# Side-chain swaps in a nanobody against a DUF3572 protein

The target was a DUF3572 domain-containing protein from Hyphomicrobiales.

Target sequence: MIANQEEAEELAIEALGFIAQDNELTGRFLALTGLAGDDIRQAVATPGFQAGVLEFLLSHEPTLLAFCSAALKDPQQVAQAFALLPGGKHIER

Starting nanobody, numbered sequentially: EVQLQASGGGFVQPGGSLRLSCAASGYLFEFINMGWFRQAPGKEREFVSAIRGGGGGATYYADSVKGRFTISRDNSKNTVYLQMNSLRAEDTATYYCAPPMGPDGLSSAAQYNYWGQGTQVTVSS

Co-folded model of the target and the binder:
Amino acid sequence: MIANQEEAEELAIEALGFIAQDNELTGRFLALTGLAGDDIRQAVATPGFQAGVLEFLLSHEPTLLAFCSAALKDPQQVAQAFALLPGGKHIER
Amino acid sequence: EVQLQASGGGFVQPGGSLRLSCAASGYLFEFINMGWFRQAPGKEREFVSAIRGGGGGATYYADSVKGRFTISRDNSKNTVYLQMNSLRAEDTATYYCAPPMGPDGLSSAAQYNYWGQGTQVTVSS
């Protein structure tokens, strides 16, 4: 269970590392966000960016399930983490 | 996928030191968690150390190496290092680098099929 924003931020950083291990996933993430590597380095600590990383996973079920298997998490925990981070709330509704 | 190359092994006497290097490819290397694992003949591969990506740089060590080994990374060179001091005969093994998931490495070690060649470390008088 993801209970607070700190845990959600930690999960988002793990998710970014998961994406970074696969060149194809990295390419899709960069294309969808429009960011370069330097932009990511500056943005990585921001809750809005972190929410965007989790949203990327939540939008692609096969990728989400692969991350969950690797990180020993449930998809519900990823959704909970997304909901705890500022920035994603205005996109859903 | 990310390509990994471990190097820097060798022969050393007990109490000696070695530094291992793991060169990686990958556009976002600095966000990848990296770890060191080792396998002695006839034994299962075991976790040695890990360093988190994402700027925090948290480090983790197996109890058997705490205080003797230091993991570090140089993101500008896409490289992770393992400084091994006070080496013992029990440290003799092939050392591998791999990108673990999670801080302790145990939760994700079984997911890696990209172990590659290792680098041999032999500690003997």

All structures and binding changes described here were predicted by computation, not observed in experiments.

## Y27L, F31Y, P100A and D104P

With these swaps, the design was predicted to outperform the starting binder and became the incumbent. In CDR1, L27 traded packing on target L30 and G37, and a hydrogen bond to the G37 backbone, for contact with target T26. Y31 kept target L16 and V44 but left I40 and R41. Neither new CDR3 residue made steady contact, although binder M101 gained target A71. No single swap could be credited.

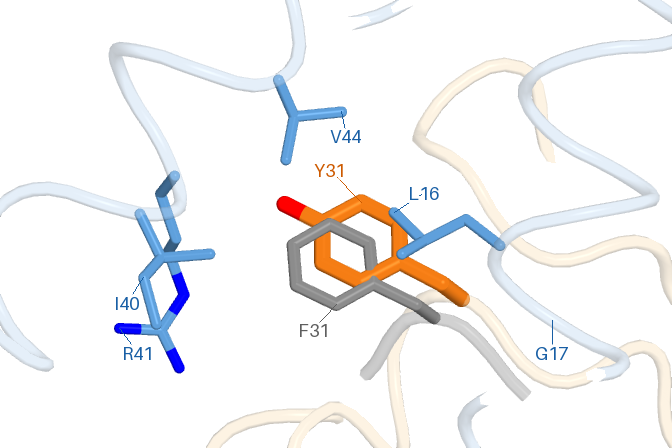
F31Y beside target L16, I40, R41 and V44, with the old side chain gray, the new orange and target residues blue. Here and below, any dashes link polar atoms that lie close in one sampled model; some don't hold up in repeat predictions, and the text doesn't count them.

## I32L and R52I

The binder bearing I32L and R52I was predicted to bind far less readily and was discarded. I32 had rested against target A20 and Q21, and R52, in CDR2, had formed a salt bridge with target E14. No reliable complex emerged, plausibly in part because isoleucine cannot pair with that charge.

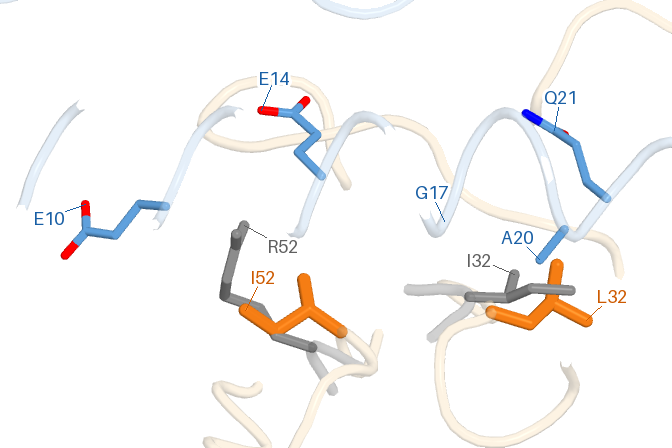
I32L and R52I near target E14, A20 and Q21.

## I32L

Carrying I32L alone, the binder was expected to attach less firmly, so the incumbent stayed. Leucine still met target A20 and Q21, suggesting that isoleucine's shape fitted this helix better. The milder loss implicated R52I in the preceding result.

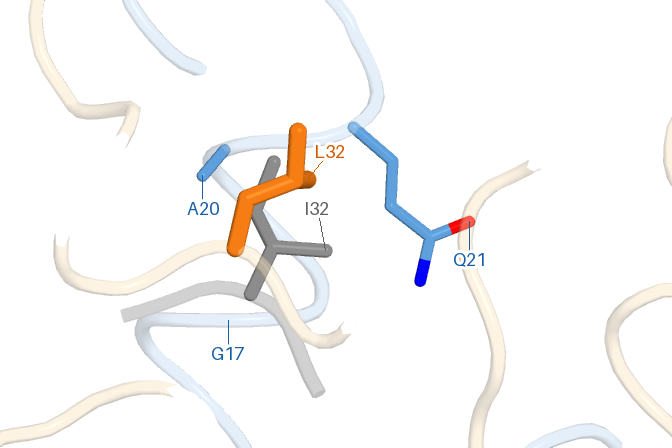
I32L beside target G17, A20 and Q21.

## L106N

As a result of L106N, predicted affinity decreased, and the swap was dropped. Neither residue at this CDR3 position steadily touched the target, and binder I32 even gained target G17. The contacts did not explain the loss.

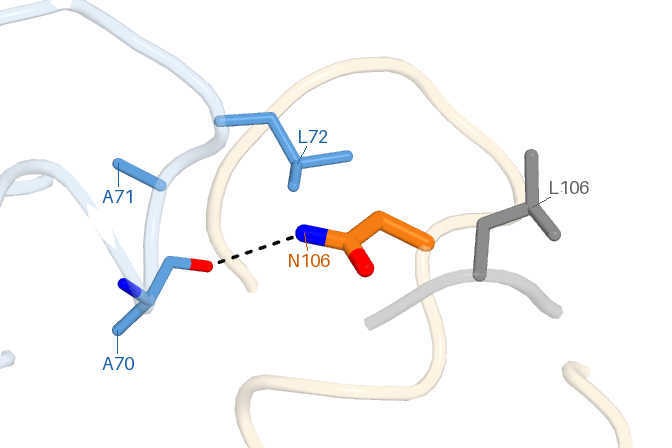
L106N with target A70, A71 and L72.

## M101K

When M101K was made, the incumbent remained the better predicted binder. Methionine had packed against target E14, F18, F67, A70 and A71, whereas lysine only grazed F18, Q21 and A70. New contacts from binder P103 and P104 apparently did not replace that largely hydrophobic packing.

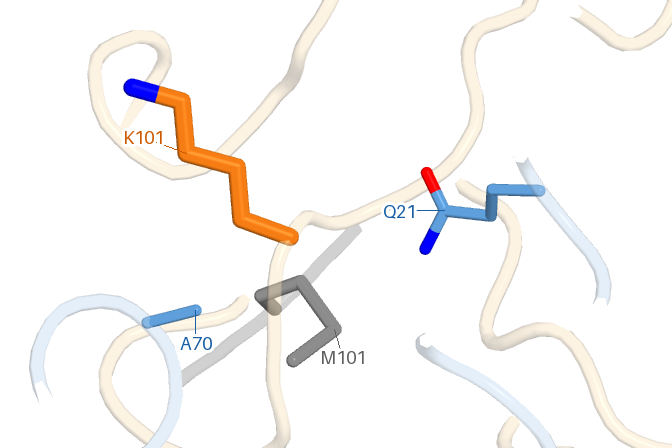
M101K near target Q21 and A70, with the old binder overlaid on the new pose.

## G26K and M101K

With G26K and M101K, the binder was predicted to bind far more readily and became the incumbent. G26 had only brushed target N23, but K26 hydrogen-bonded to it and to the backbone of target Q21, also packing against Q21. The binder shifted, its V2 leaving target Q21 and its K101 retaining only target F18 from methionine's patch. Since M101K alone had lost, the gain appeared to require K26.

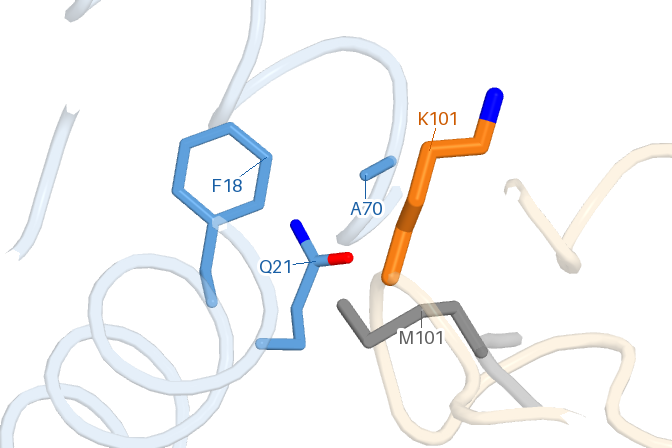
M101K near target F18, Q21 and A70, with the old binder overlaid on the new pose.

## Y31W, I32L, K101P and G102Y

Carrying these swaps, the binder was expected to attach far less firmly and was rejected. In the incumbent, Y31 lay against target I13, L16 and V44, and G102 skimmed target A70. Larger rings may have crowded those sites, but no dependable structure was available to show it.

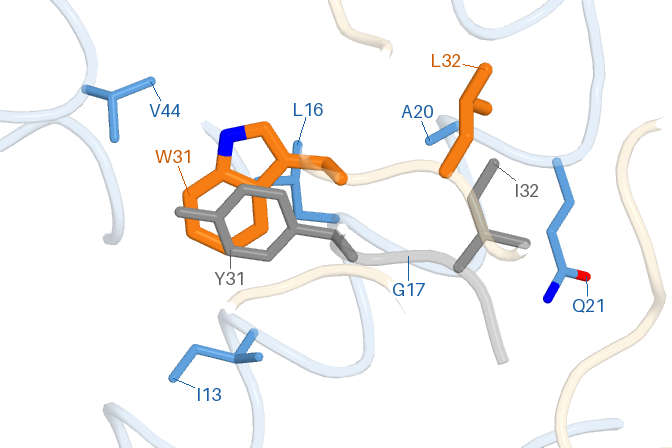
Y31W and I32L among target I13, L16, A20, Q21 and V44.

## K26D and I32V

Following K26D and I32V, computed affinity fell sharply, and neither was kept. V32 preserved the contacts with target A20 and Q21, but D26 lost lysine's hydrogen bonds to target Q21 and N23. Aspartate is short and its side chain cannot donate such bonds, making it the likelier cause, though it was not tested alone.

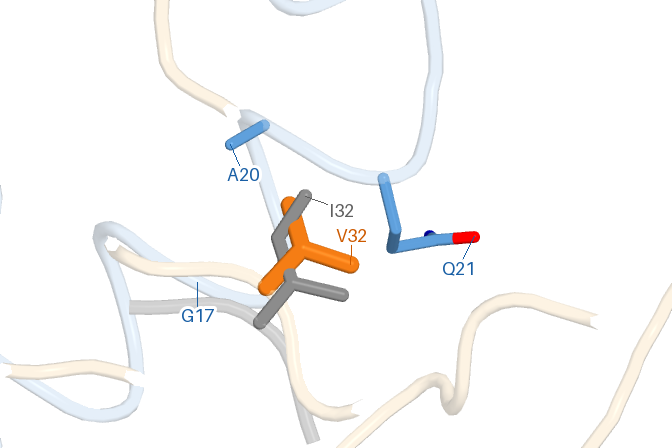
I32V beside target G17, A20 and Q21.

## Y31G and P103A

Against a design with Y31G and P103A, the incumbent remained by far the better predicted binder. The variant could not be placed with confidence. Glycine removed the ring covering target I13, L16 and V44, while alanine replaced a proline that had leaned on target E14.

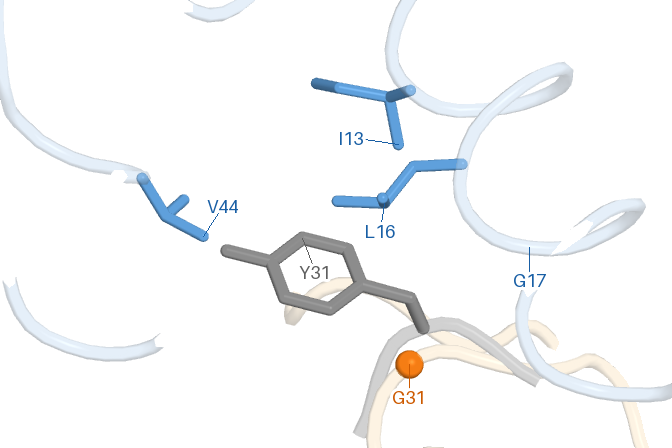
Y31G near target I13, L16 and V44, with the variant overlaid on the earlier pose.

## Y31V

With only Y31V, the binder was predicted to bind far less readily and was set aside. No reliable binding mode was found. Valine, although hydrophobic, was probably too short to span target I13, L16 and V44 as tyrosine had.

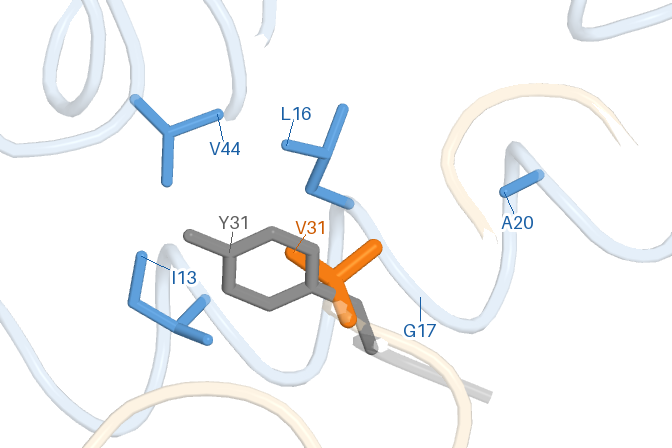
Y31V facing target I13, L16 and V44.

## I32F and P104L

Carrying I32F and P104L, the binder was expected to attach much less firmly, and the incumbent stood. F32 still met target A20 and Q21, while L104 kept target L72 but lost A71. Binder K26 and Q111 lost their hydrogen bonds to the target backbone at Q21 and A70, and binder K101 left target F18. Despite some new contacts elsewhere, added bulk or a looser CDR3 may have unsettled the fit.

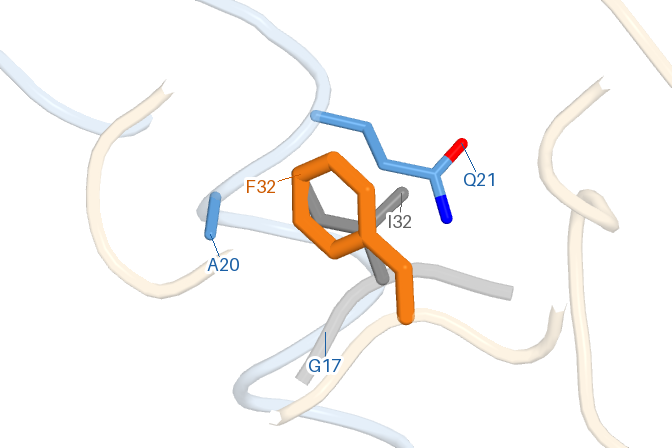
I32F beside target G17, A20 and Q21.

## Y31V, K101M, P103F and Q111D

As a result of these swaps, predicted affinity dropped steeply, and none was retained. The replaced CDR3 residues had engaged target F18, E14 and A70, but the new complex was too uncertain to interpret. Y31V, already damaging alone, could have accounted for the loss.

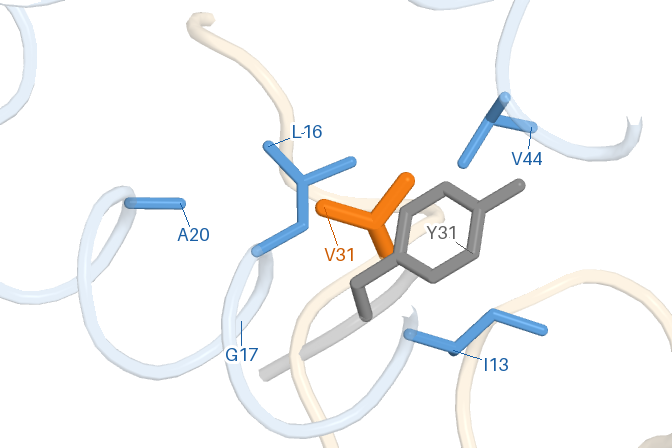
Y31V with target I13, L16, A20 and V44.

## G102A

Once G102A was made, the incumbent was outperformed in predicted binding and replaced. Glycine had scarcely reached target A70, whereas alanine packed against both A70 and A71, and binder K101 also gained target A70. The added methyl group probably filled a small gap beside these helical alanines.

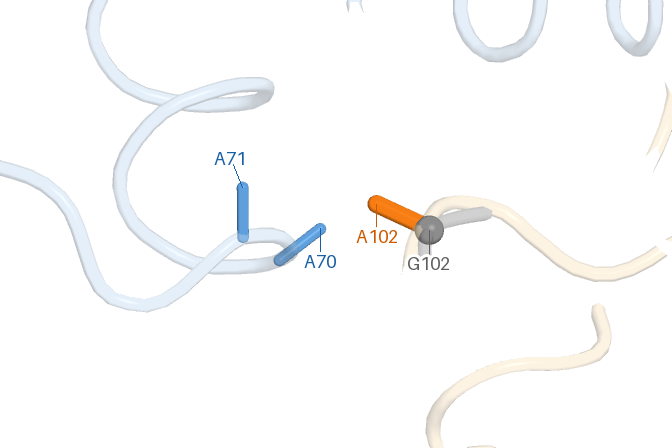
G102A beside target A70 and A71.

## A100L, K101S, P103V and Q111M

The binder with these CDR3 swaps was predicted to bind far less readily and was discarded. Before, A100 had grazed target Q21, K101 and P103 had covered target F18, A70 and E14, and Q111 had hydrogen-bonded to the target backbone at A70. No trustworthy arrangement emerged, and the effects could not be separated.

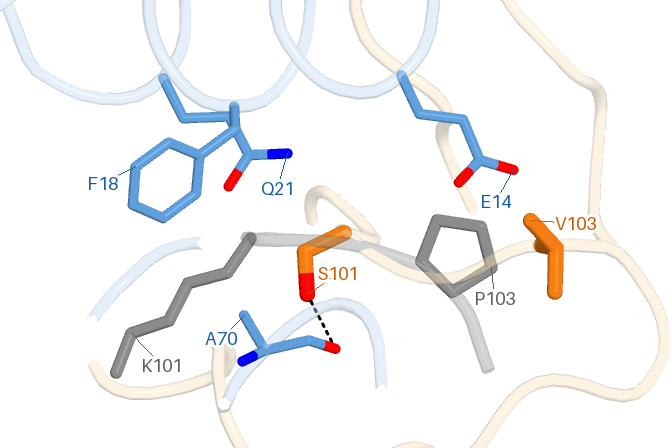
K101S and P103V near target E14, F18, Q21 and A70.

## L27E, R52S, G54R and P104I

Carrying these swaps, the binder was expected to attach less firmly and was not kept. Position 27 moved from target G37 to L30, R54 still only skimmed target I13, and I104 retained target A71 and L72. Binder K26 switched its backbone partner from target Q21 to A20. S52 gave up the salt bridge to target E14, a plausible but unproven cause.

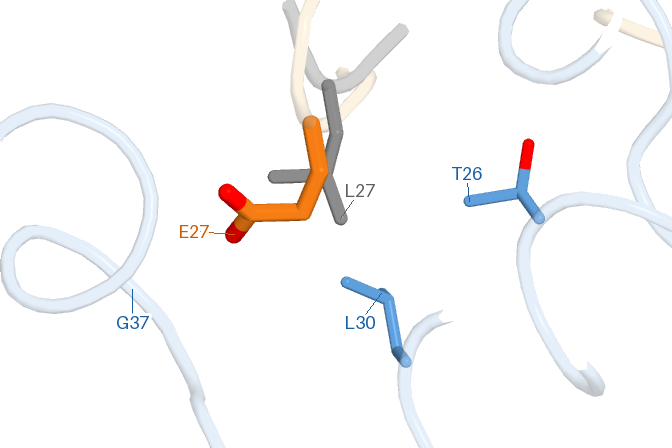
L27E near target T26, L30 and G37.

## K101M

As a result of K101M, computed affinity decreased greatly, so lysine stayed. Methionine contacted target A70 and A71 instead of F18 and A70. Binder A102 lost both target alanines, and binder P103 lost target E14. Methionine had been preferred before K26 and A102 arrived, but here it seemed to compete with A102 for the same surface.

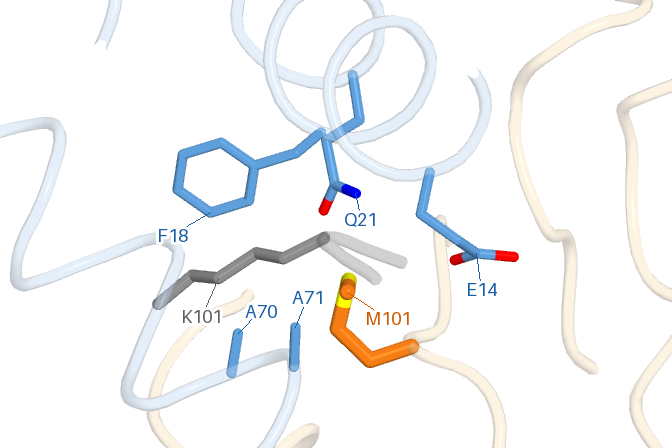
K101M near target E14, F18, A70 and A71, with the old binder overlaid on the new pose.

## Y31F

When Y31F was made, the incumbent remained much the better predicted binder. Phenylalanine kept target L16 and V44 but exchanged I13 for R41, and binder L28 lost target L16. No hydrogen bond to the target was seen for tyrosine's hydroxyl, so it may instead have helped position the ring.

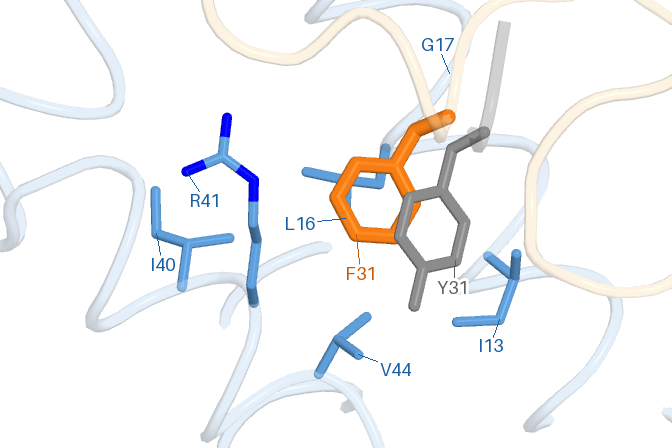
Y31F among target I13, L16, R41 and V44.

## The final design

The best design carried G26K, Y27L, F31Y, P100A, M101K, G102A and D104P. It had a confidently modelled interface and was predicted to bind far better than the start.

Final sequence: EVQLQASGGGFVQPGGSLRLSCAASKLLFEYINMGWFRQAPGKEREFVSAIRGGGGGATYYADSVKGRFTISRDNSKNTVYLQMNSLRAEDTATYYCAPAKAPPGLSSAAQYNYWGQGTQVTVSS

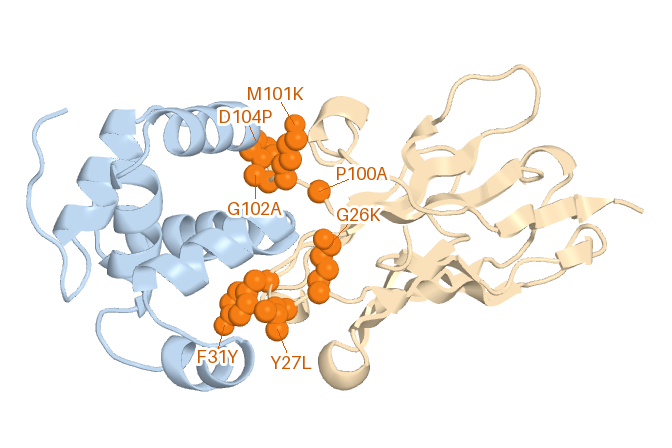
The final complex, with the target pale blue, the binder pale orange and side chains changed from the start as orange spheres.

In CDR1, the predictions favored a long hydrogen-bond donor, K26, for target Q21 and N23, tyrosine at 31 for target I13, L16 and V44, and isoleucine at 32 for target A20 and Q21. They also favored keeping binder R52 paired with target E14. Binder L28 on target L16 and I40, and the salt bridge from binder E30 to target R41, were present but never varied.

In CDR3, they favored a small A102 against target A70 and A71 and, with K26 present, lysine at 101 against target F18. Binder P103, P104 and Q111 completed this surface, though none was tested alone. The swaps to avoid were valine or phenylalanine at 31, leucine at 32 and asparagine at 106, and probably also aspartate at 26 or loss of the positive charge at 52.